Scientist: The target is vigilin from Araneoidea, possibly a single domain of it, and the binder is a nanobody. Residues are numbered sequentially along each chain.
Target sequence: MYMEEFSIDSSVHSRIIGSRGRNVVKIMDMFKVFIRFPRPSDPDPDLVVIQGAEDDVLDAKDHLLNLEEEYLRIKNLNKFLINLK
Starting binder sequence: QVQLVESGGGLVQAGGSLRLSCAASGSLSEFVNLGWYRQAPGKQRELVAVITSGGTTNYADSVEGRSTISSDNAKNTVYLQLSSLKPEDTAVYYCNAERWSGDSSDNVEEYWGQGTQVTVSS

This is the structural model for those sequences.
Amino acid sequence: MYMEEFSIDSSVHSRIIGSRGRNVVKIMDMFKVFIRFPRPSDPDPDLVVIQGAEDDVLDAKDHLLNLEEEYLRIKNLNKFLINLK
Amino acid sequence: QVQLVESGGGLVQAGGSLRLSCAASGSLSEFVNLGWYRQAPGKQRELVAVITSGGTTNYADSVEGRSTISSDNAKNTVYLQLSSLKPEDTAVYYCNAERWSGDSSDNVEEYWGQGTQVTVSS
């Protein structure tokens, strides 16, 4: 089992996880990986861990990084629009 | 509150097999991840096996090919079958279950059992 540890901005974790974990379970099943998000007691709130077959882990990591980029873009756009009003 | 109780540990000779059981006091159908971890003396707790609510399984390299995780939702029980046991498998094995009551890492409900000792003699 291959393992990757990498950073995902904690501000977007909830959108990746989804209501009652629905989104992250779909991602885990789609890519055949296990994903662990940090707990409140963990020292690094951004550190996400993915475990599985190497190709699956790299694909899932890429997917999560793309989601992070999109969700940060939406967050920044909403912040910009609020400031214009 | 959900309680997890492990059983099935013990002393076994190298090359032997064990089946660990984890009985839950409530329904397992709401849990997104069910897993087994182990901790040897002086070492950090490590993942052994995990199964998602969708049935996806993942195993640590140290046990891949000689372990099987499964769940029986009707009995609210998670199993870990270990075979070809080695002395380095000696550890306390913990059952773990996670469910999410919301969409945030702050909403993770994580439950751990008390652990069951597995000792593999040479």
Every structure and binding effect discussed here is computed, and none has been measured. Can p.Thr52Tyr/p.Gly54Met, both in CDR2, be regarded as beneficial for engagement of the target?

Colleague: No, the pair is predicted to be strongly detrimental, so the starting design remains the baseline. There, the binder's Thr52 lies against target Met28 and hydrogen-bonds to target Asp29, while Gly54 only grazes Asp29. In the variant, neither new side chain is placed with confidence. Tyr and Met may simply be too bulky here, but the pair cannot show which substitution does the harm.

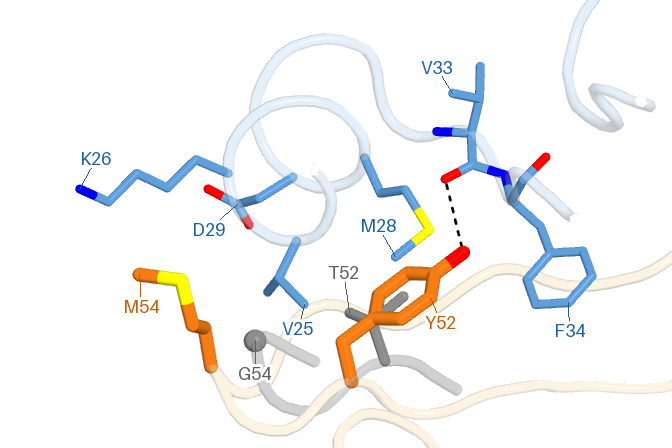
Close-up of p.Thr52Tyr/p.Gly54Met, with the old side chains in gray, the new ones in orange and target residues Val25, Lys26, Met28, Asp29, Val33 and Phe34 in blue. In every panel, a dashed line is a polar contact in that particular model; the text follows the consensus of the predictions, so the two can differ.

Scientist: Label the p.Thr52Arg variant as gain, loss, or neutral with respect to binding.

Colleague: Loss, and a large one by prediction; the baseline is unchanged. This substitution stands alone, so the effect belongs to position 52. Thr52 offers a small side chain that touches target Met28 and hydrogen-bonds to target Asp29. Arg52 has no reliable modelled position, even though its positive charge might be expected to suit Asp29. Size is the likelier problem.

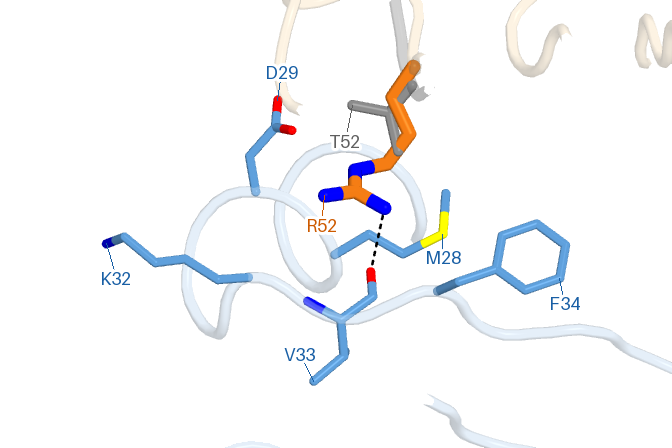
Close-up of p.Thr52Arg, with target residues Met28, Asp29, Lys32, Val33 and Phe34.

Scientist: Would p.Val50Arg, also in CDR2, leave the binder binding the target any differently from the baseline?

Colleague: Yes, far more strongly, according to the prediction, and this variant becomes the baseline. Val50 rests against target Phe34. Arg50 keeps that contact and adds a hydrogen bond to target Gln51. Elsewhere, the binder's Ser105 gains a hydrogen bond to the backbone of target Pro38 and a contact with target Arg39. Glu98 gives up its salt bridge with target Arg36 but keeps the one with Arg39, and Glu110 loses its salt bridges with both. A plausible reason for the gain is that Arg is long enough to cover Phe34 and polar enough to engage Gln51.

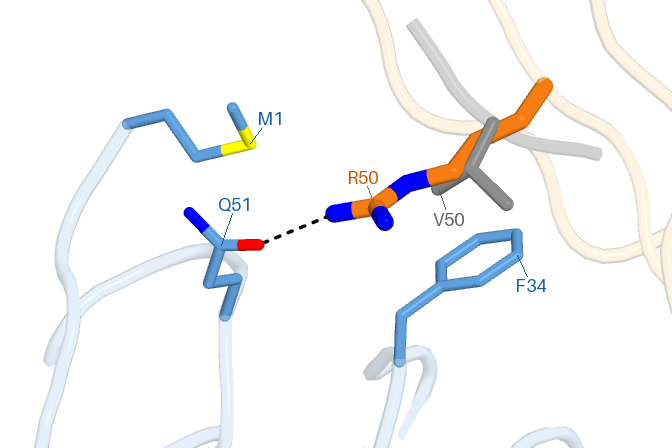
Close-up of p.Val50Arg, with target residues Met1, Phe34 and Gln51.

Scientist: Can p.Glu110Gln, in CDR3, be regarded as beneficial for engagement of the target?

Colleague: No, it is predicted to be detrimental, and the baseline stays. Glu110 now only grazes target Arg39, and Gln110 makes no steady contact at all. The larger change is at a neighbor: the binder's Glu98 loses its salt bridge with Arg39, which may be the real cost. A new hydrogen bond from the backbone of Gly54 to target Asp29 does not make up for it.

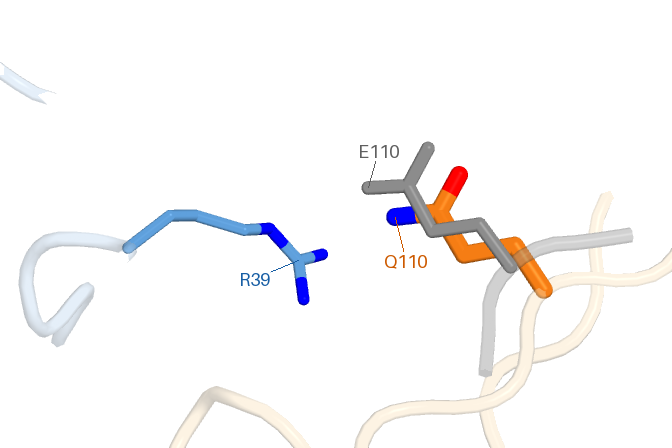
Close-up of p.Glu110Gln, with target residue Arg39.

Scientist: Label the p.Gly54Met/p.Glu98Gly variant, which changes CDR2 and CDR3 together, as gain, loss, or neutral with respect to binding.

Colleague: Loss, again a large one in the predictions, so the baseline holds. Gly54 grazes target Asp29, and Glu98 forms a salt bridge with target Arg39. Neither replacement is confidently placed. Gly98 has no side chain with which to answer Arg39's charge, which probably hurts, but Met54 may contribute just as much.

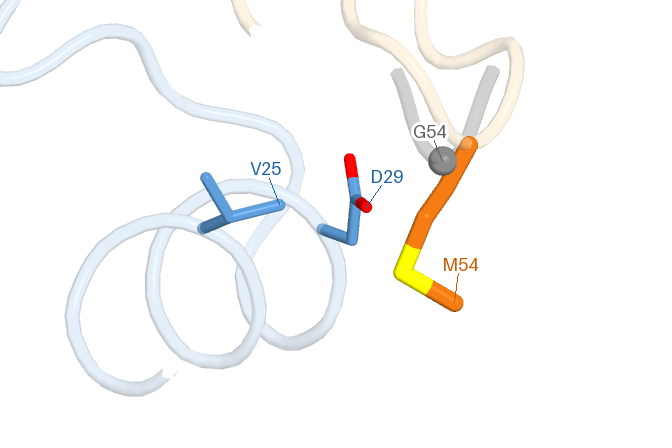
Close-up of p.Gly54Met, with target residues Val25 and Asp29.

Scientist: Would p.Thr52Tyr on its own leave the binder binding the target any differently from the baseline?

Colleague: Yes, far more weakly, by prediction; the baseline is kept. In the current design, Thr52 touches target Met28 and Phe34 and hydrogen-bonds to target Asp29. Tyr52 has no dependable modelled position. Tyr also carries a hydroxyl, so bulk is the more likely fault. This substitution is enough to cause a large loss without any change at position 54.

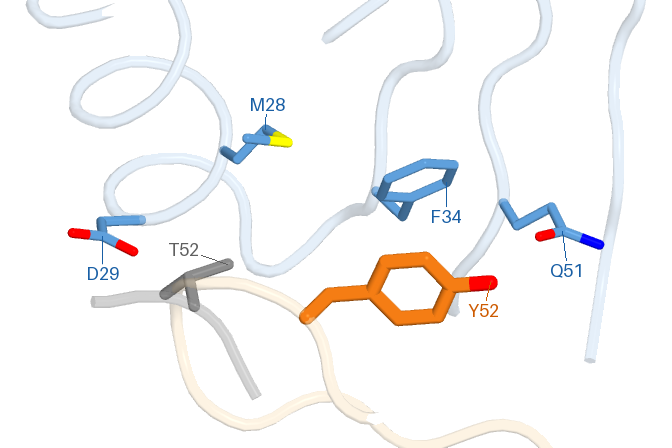
Close-up of p.Thr52Tyr, with target residues Met28, Asp29, Phe34 and Gln51.

Scientist: Can p.Thr56Ile, further along CDR2, be regarded as beneficial for engagement of the target?

Colleague: No, the prediction is strongly detrimental, and the baseline does not move. Thr56 hydrogen-bonds to target Asp29 and lies against Asp29 and target Lys32. Ile56 keeps only the Lys32 contact. The binder's Thr52 also loses its hydrogen bond to Asp29, while Gly102 and Asp103 lose contacts with target Arg20 and Ser14. Trp100 reaches target Val24 and Glu110 regains a salt bridge with Arg39, but neither offsets the loss. An apolar side chain cannot hydrogen-bond to Asp29, which probably explains much of it.

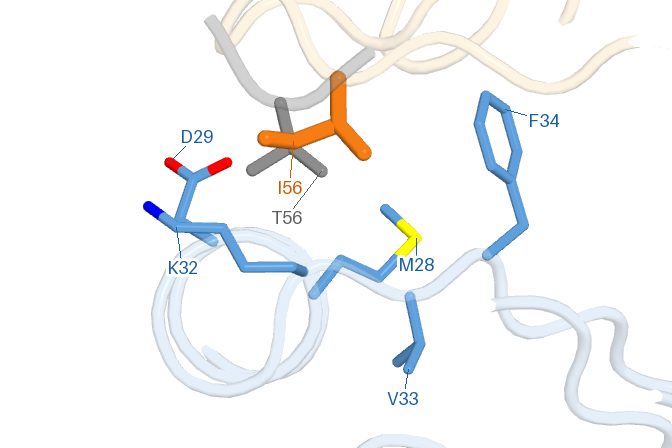
Close-up of p.Thr56Ile, with target residues Met28, Asp29, Lys32, Val33 and Phe34.

Scientist: Label the p.Asn33Thr variant, in CDR1, as gain, loss, or neutral with respect to binding.

Colleague: Gain, by prediction, and it becomes the baseline, now carrying Arg50 and Thr33. Asn33 sits against target Phe34, and so does Thr33. The listed contacts therefore do not explain the improvement.

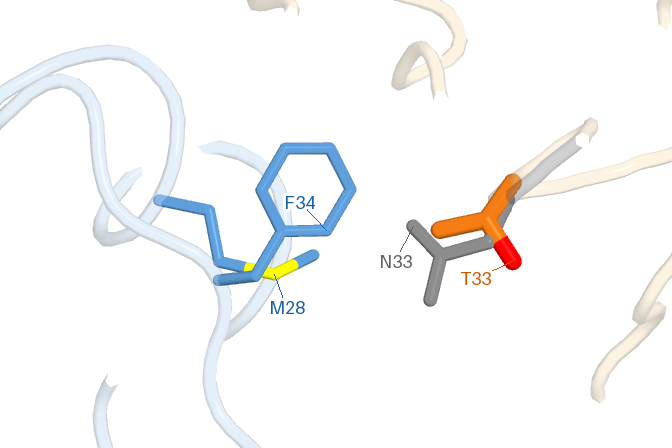
Close-up of p.Asn33Thr, with target residues Met28 and Phe34.

Scientist: Would p.Asn58Ile, at the end of CDR2, leave the binder binding the target any differently from the baseline?

Colleague: Yes, more weakly, as modelled, so the baseline remains. Asn58 touches target Met1 and Phe34, and Ile58 still touches both. The binder's Leu47 even gains a contact with Met1, and Glu110 a salt bridge with Arg39. But Arg50 loses its hydrogen bond to target Gln51 and Ser105 its contact with Arg39. The loss of the Arg50 bond may account for the drop.

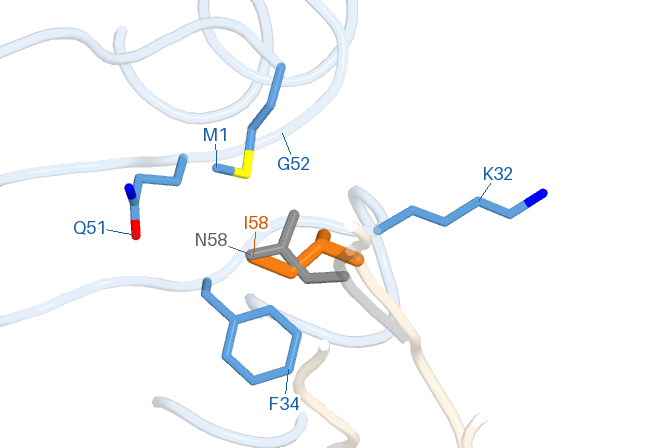
Close-up of p.Asn58Ile, with target residues Met1, Lys32, Phe34, Gln51 and Gly52.

Scientist: Can p.Gly54Arg/p.Asp103Thr, one substitution in CDR2 and one in CDR3, be regarded as beneficial for engagement of the target?

Colleague: No, it is predicted to be strongly detrimental, and the baseline stands. Arg54 does form a salt bridge with target Asp29 and touches Val25 and Lys26. Thr103 keeps Asp103's contact with target Gly18, but trades Ser14 for Ser19. Meanwhile the binder's Thr52 loses its hydrogen bond to Asp29, Thr56 its contact with Asp29, and Ser105 its contact with Arg39. Arg54 may gain Asp29 at the expense of its neighbors, though the two substitutions are not separated.

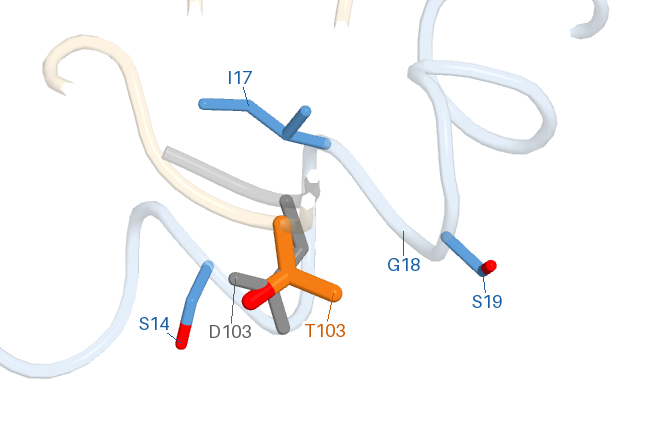
Close-up of p.Asp103Thr, with target residues Ser14, Ile17, Gly18 and Ser19.

Scientist: Label the p.Arg50Gln/p.Ser105Phe variant, in CDR2 and CDR3, as gain, loss, or neutral with respect to binding.

Colleague: Loss, in the predictions, and the baseline is retained. Gln50 still lies against target Phe34 but lacks Arg50's hydrogen bond to target Gln51. Phe105 moves to target Ser14, giving up Ser105's hydrogen bond to the Pro38 backbone and its contact with Arg39. The binder's Asp103 and Asp106 lose contacts too. Swapping a small polar side chain for a large aromatic one may disturb this loop, but the share of each substitution is unknown.

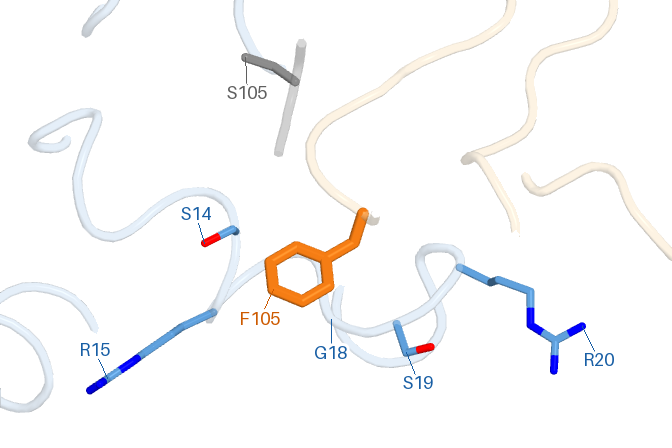
Close-up of p.Ser105Phe, the old binder laid onto the new pose, with target residues Ser14, Arg15, Gly18, Ser19 and Arg20.

Scientist: Would p.Gly55Ser/p.Thr56Ala, side by side in CDR2, leave the binder binding the target any differently from the baseline?

Colleague: Yes, far more weakly, by prediction, so nothing is carried forward. Ser55 grazes target Asp29 just as Gly55 does. Ala56 loses Thr56's hydrogen bond to Asp29 and its contact with Lys32, keeping only glancing touches. Gly54's backbone picks up a hydrogen bond to Asp29, evidently not enough. The missing hydroxyl at position 56 is the likeliest cause, although Ser55 cannot be cleared.

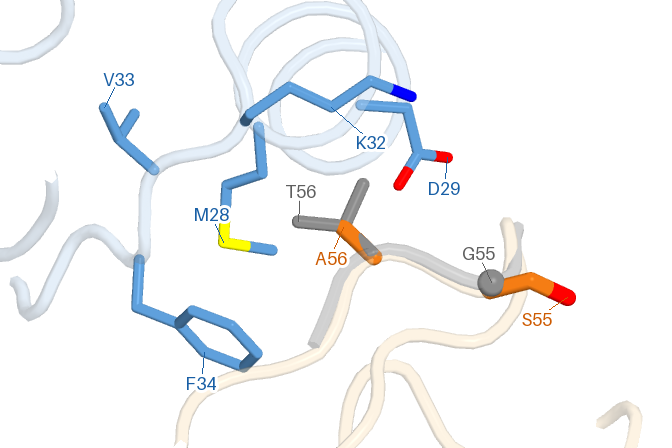
Close-up of p.Gly55Ser/p.Thr56Ala, with target residues Met28, Asp29, Lys32, Val33 and Phe34.

Scientist: Can p.Asn58Thr be regarded as beneficial for engagement of the target?

Colleague: No, it is strongly detrimental as predicted, and the baseline is unchanged. Thr58 still reaches target Met1 but loses Asn58's contact with target Phe34, and the binder's Ser105 comes away from Arg39. Losing Phe34 may be part of the cost: Ile58 kept that contact and was predicted to fare less badly.

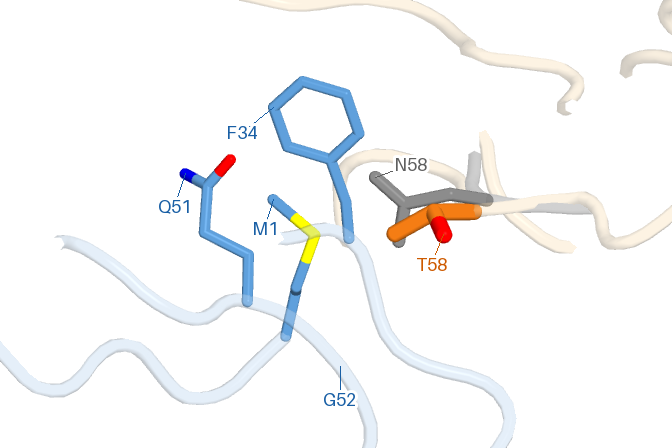
Close-up of p.Asn58Thr, with target residues Met1, Phe34, Gln51 and Gly52.

Scientist: Label the p.Trp100Ala/p.Val108Tyr variant, both in CDR3, as gain, loss, or neutral with respect to binding.

Colleague: Gain, by prediction, and it becomes the baseline. Trp100 lies against target Ile17, Arg20 and Gly21; Ala100 gives that up for a backbone-to-backbone hydrogen bond with Gly21. Val108 touches only target Arg39, whereas Tyr108 spans Arg36, Phe37, Pro38 and Arg39. The modelled pose shifts, and the binder's Val32 and Thr56 gain contacts while Asp61, Glu98 and Gly102 each lose one. Tyr's larger aromatic surface plausibly helps, but the pair does not isolate it.

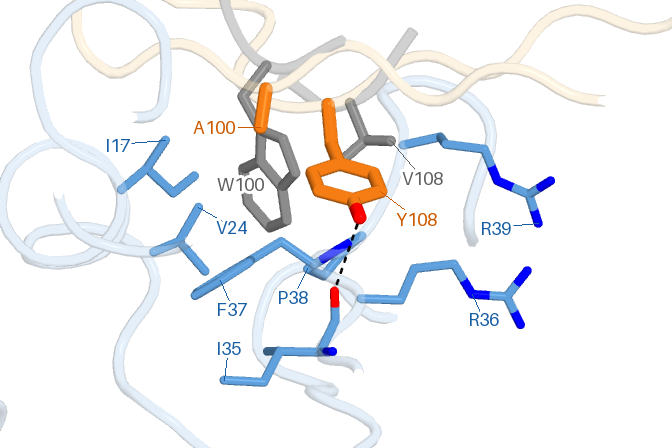
Close-up of p.Trp100Ala/p.Val108Tyr, the old binder laid onto the new pose, with target residues Ile17, Val24, Ile35, Arg36, Phe37, Pro38 and Arg39.

Scientist: Would p.Arg50Phe/p.Tyr108Leu leave the binder binding the target any differently from the baseline?

Colleague: Yes, more weakly, the predictions say, and the baseline stays. Phe50 touches target Met1, Val33 and Phe34 but cannot replace Arg50's hydrogen bond to Gln51. Leu108 leaves the stretch from Arg36 to Arg39 and settles against Ile17. The pose shifts again, and contacts from Val32, Thr52 and Thr56 disappear. More greasy contact at position 50 apparently does not pay for the lost polar one, though Leu108 shares the blame.

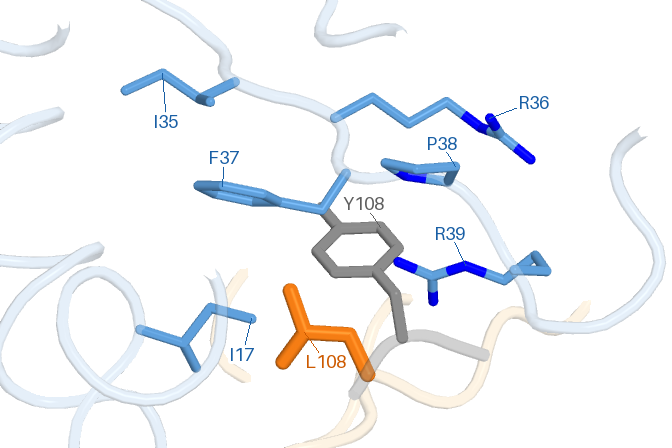
Close-up of p.Tyr108Leu, with target residues Ile17, Ile35, Arg36, Phe37, Pro38 and Arg39.

Scientist: Can p.Tyr108Asp be regarded as beneficial for engagement of the target?

Colleague: No, it is predicted to be strongly detrimental, so Tyr108 stays in the baseline. Asp108 has no steady contact with the target, despite the two arginines Tyr108 was touching. The binder's Ala100 and Gly102 also lose backbone hydrogen bonds to target Gly21 and Gly18, and Asp103 loses one to Ser19. Asp is probably too small to cover the surface that Tyr covers.

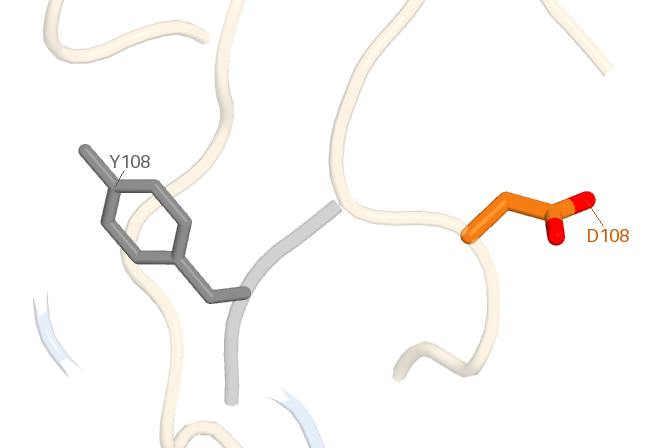
Close-up of p.Tyr108Asp, the old binder laid onto the new pose; no target residue is close enough to be drawn.

Scientist: Label the p.Glu110Gln variant, tried now on this newer baseline, as gain, loss, or neutral with respect to binding.

Colleague: Neutral, as far as the predictions can tell, and the baseline is kept. Glu110 now forms a salt bridge with target Arg39, and Gln110 merely grazes Arg36. The binder's Asn107 also loses a hydrogen bond to target Ser14. The Glu110 salt bridge therefore seems to add little here. On the earlier baseline the same substitution cost Glu98 its bridge to Arg39, but in this pose that bridge is already absent.

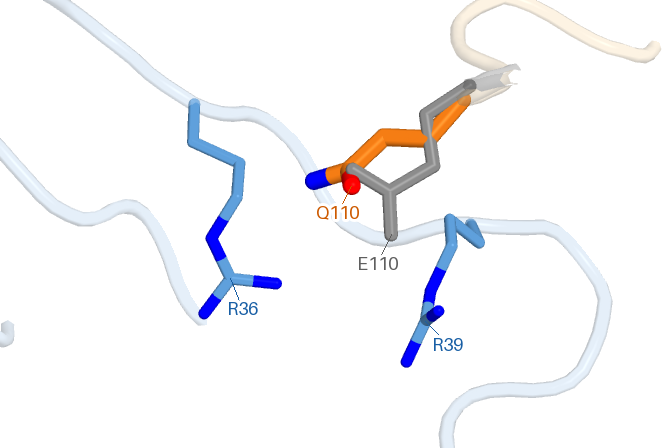
Close-up of p.Glu110Gln on the newer baseline, with target residues Arg36 and Arg39.

Scientist: Would p.Arg50Ile leave the binder binding the target any differently from the baseline?

Colleague: Yes, more weakly, by prediction, and Arg50 is retained. Ile50 keeps the contact with target Phe34 but loses the hydrogen bond to target Gln51. Glu98 gains a salt bridge with Arg36, yet the result is still worse. With position 50 changed alone, this supports the idea that Arg's polar reach matters.

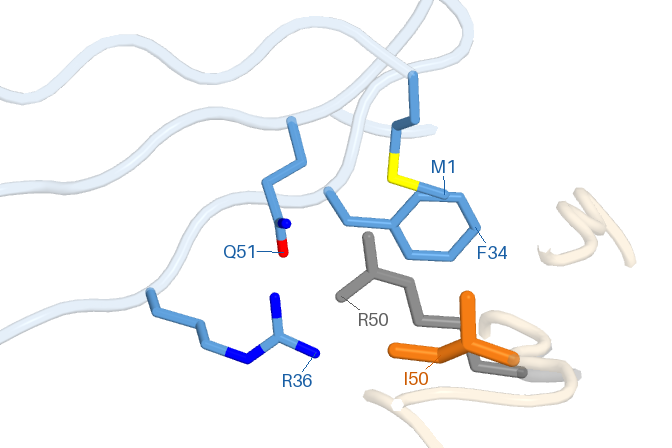
Close-up of p.Arg50Ile, with target residues Met1, Phe34, Arg36 and Gln51.

Scientist: Can p.Thr52Ser be regarded as beneficial for engagement of the target?

Colleague: No, it is predicted to be inconsequential, and the baseline stays as it is. Ser52 keeps the hydrogen bond to target Asp29 and the contact with Phe34, losing only the one with Met28. The methyl group that Ser lacks seems to contribute little.

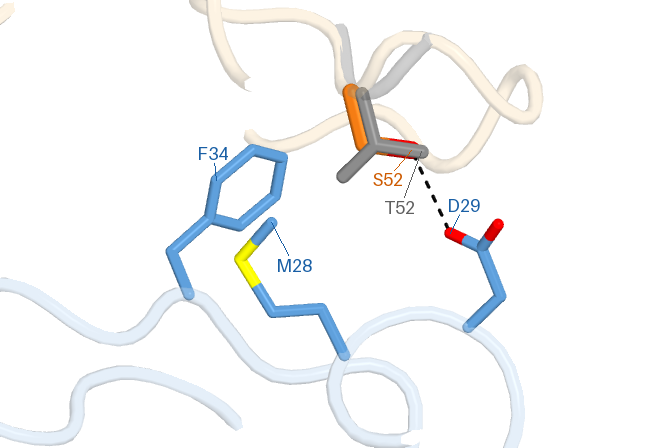
Close-up of p.Thr52Ser, with target residues Met28, Asp29 and Phe34.

Scientist: Which design is the best overall?

Colleague: The one carrying p.Asn33Thr/p.Val50Arg/p.Trp100Ala/p.Val108Tyr, predicted to bind far more strongly than the starting design.
Final binder sequence: QVQLVESGGGLVQAGGSLRLSCAASGSLSEFVTLGWYRQAPGKQRELVARITSGGTTNYADSVEGRSTISSDNAKNTVYLQLSSLKPEDTAVYYCNAERASGDSSDNYEEYWGQGTQVTVSS

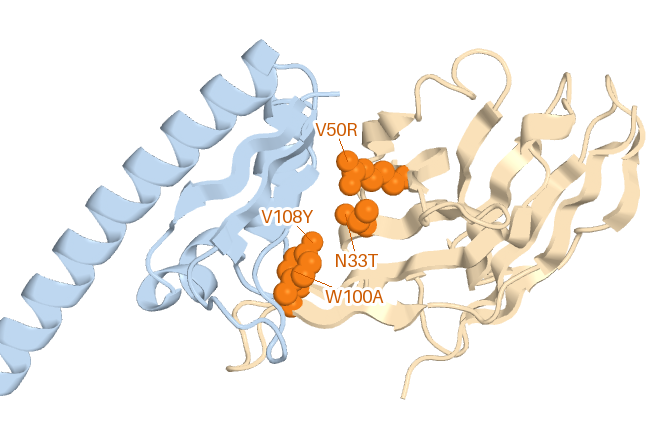
The whole final complex, with the target in pale blue, the binder in pale orange and the side chains that differ from the start as orange spheres.

Scientist: What does this target want from a binder?

Colleague: The predictions favor a CDR2 that meets target Phe34, Asp29 and Gln51 with side chains of the right size and polarity. Position 50 wants Arg, which covers Phe34 and hydrogen-bonds to Gln51; Ile alone is worse, and Gln and Phe fail in pairs. Position 52 wants a small hydroxyl side chain, Thr or Ser, and neither Tyr nor Arg. Position 56 favors Thr for its hydrogen bond to Asp29: Ile is much worse, as is Ala alongside Ser55. Position 58 favors Asn over Ile or Thr. Gly54 is best left alone, though Met and Arg were only tried there with other changes.

In CDR1, Thr33 is preferred to Asn for reasons the contacts don't reveal. In CDR3, a broad aromatic Tyr108 suits the stretch from Arg36 to Arg39, and Asp there is clearly disfavored; Ala100 arrived with Tyr108, so its own value is unknown. An acidic residue at 110 matters only in some poses. The broader caution is that an added contact, even a salt bridge to Asp29, is no bargain if it accompanies the loss of the hydrogen bonds already there.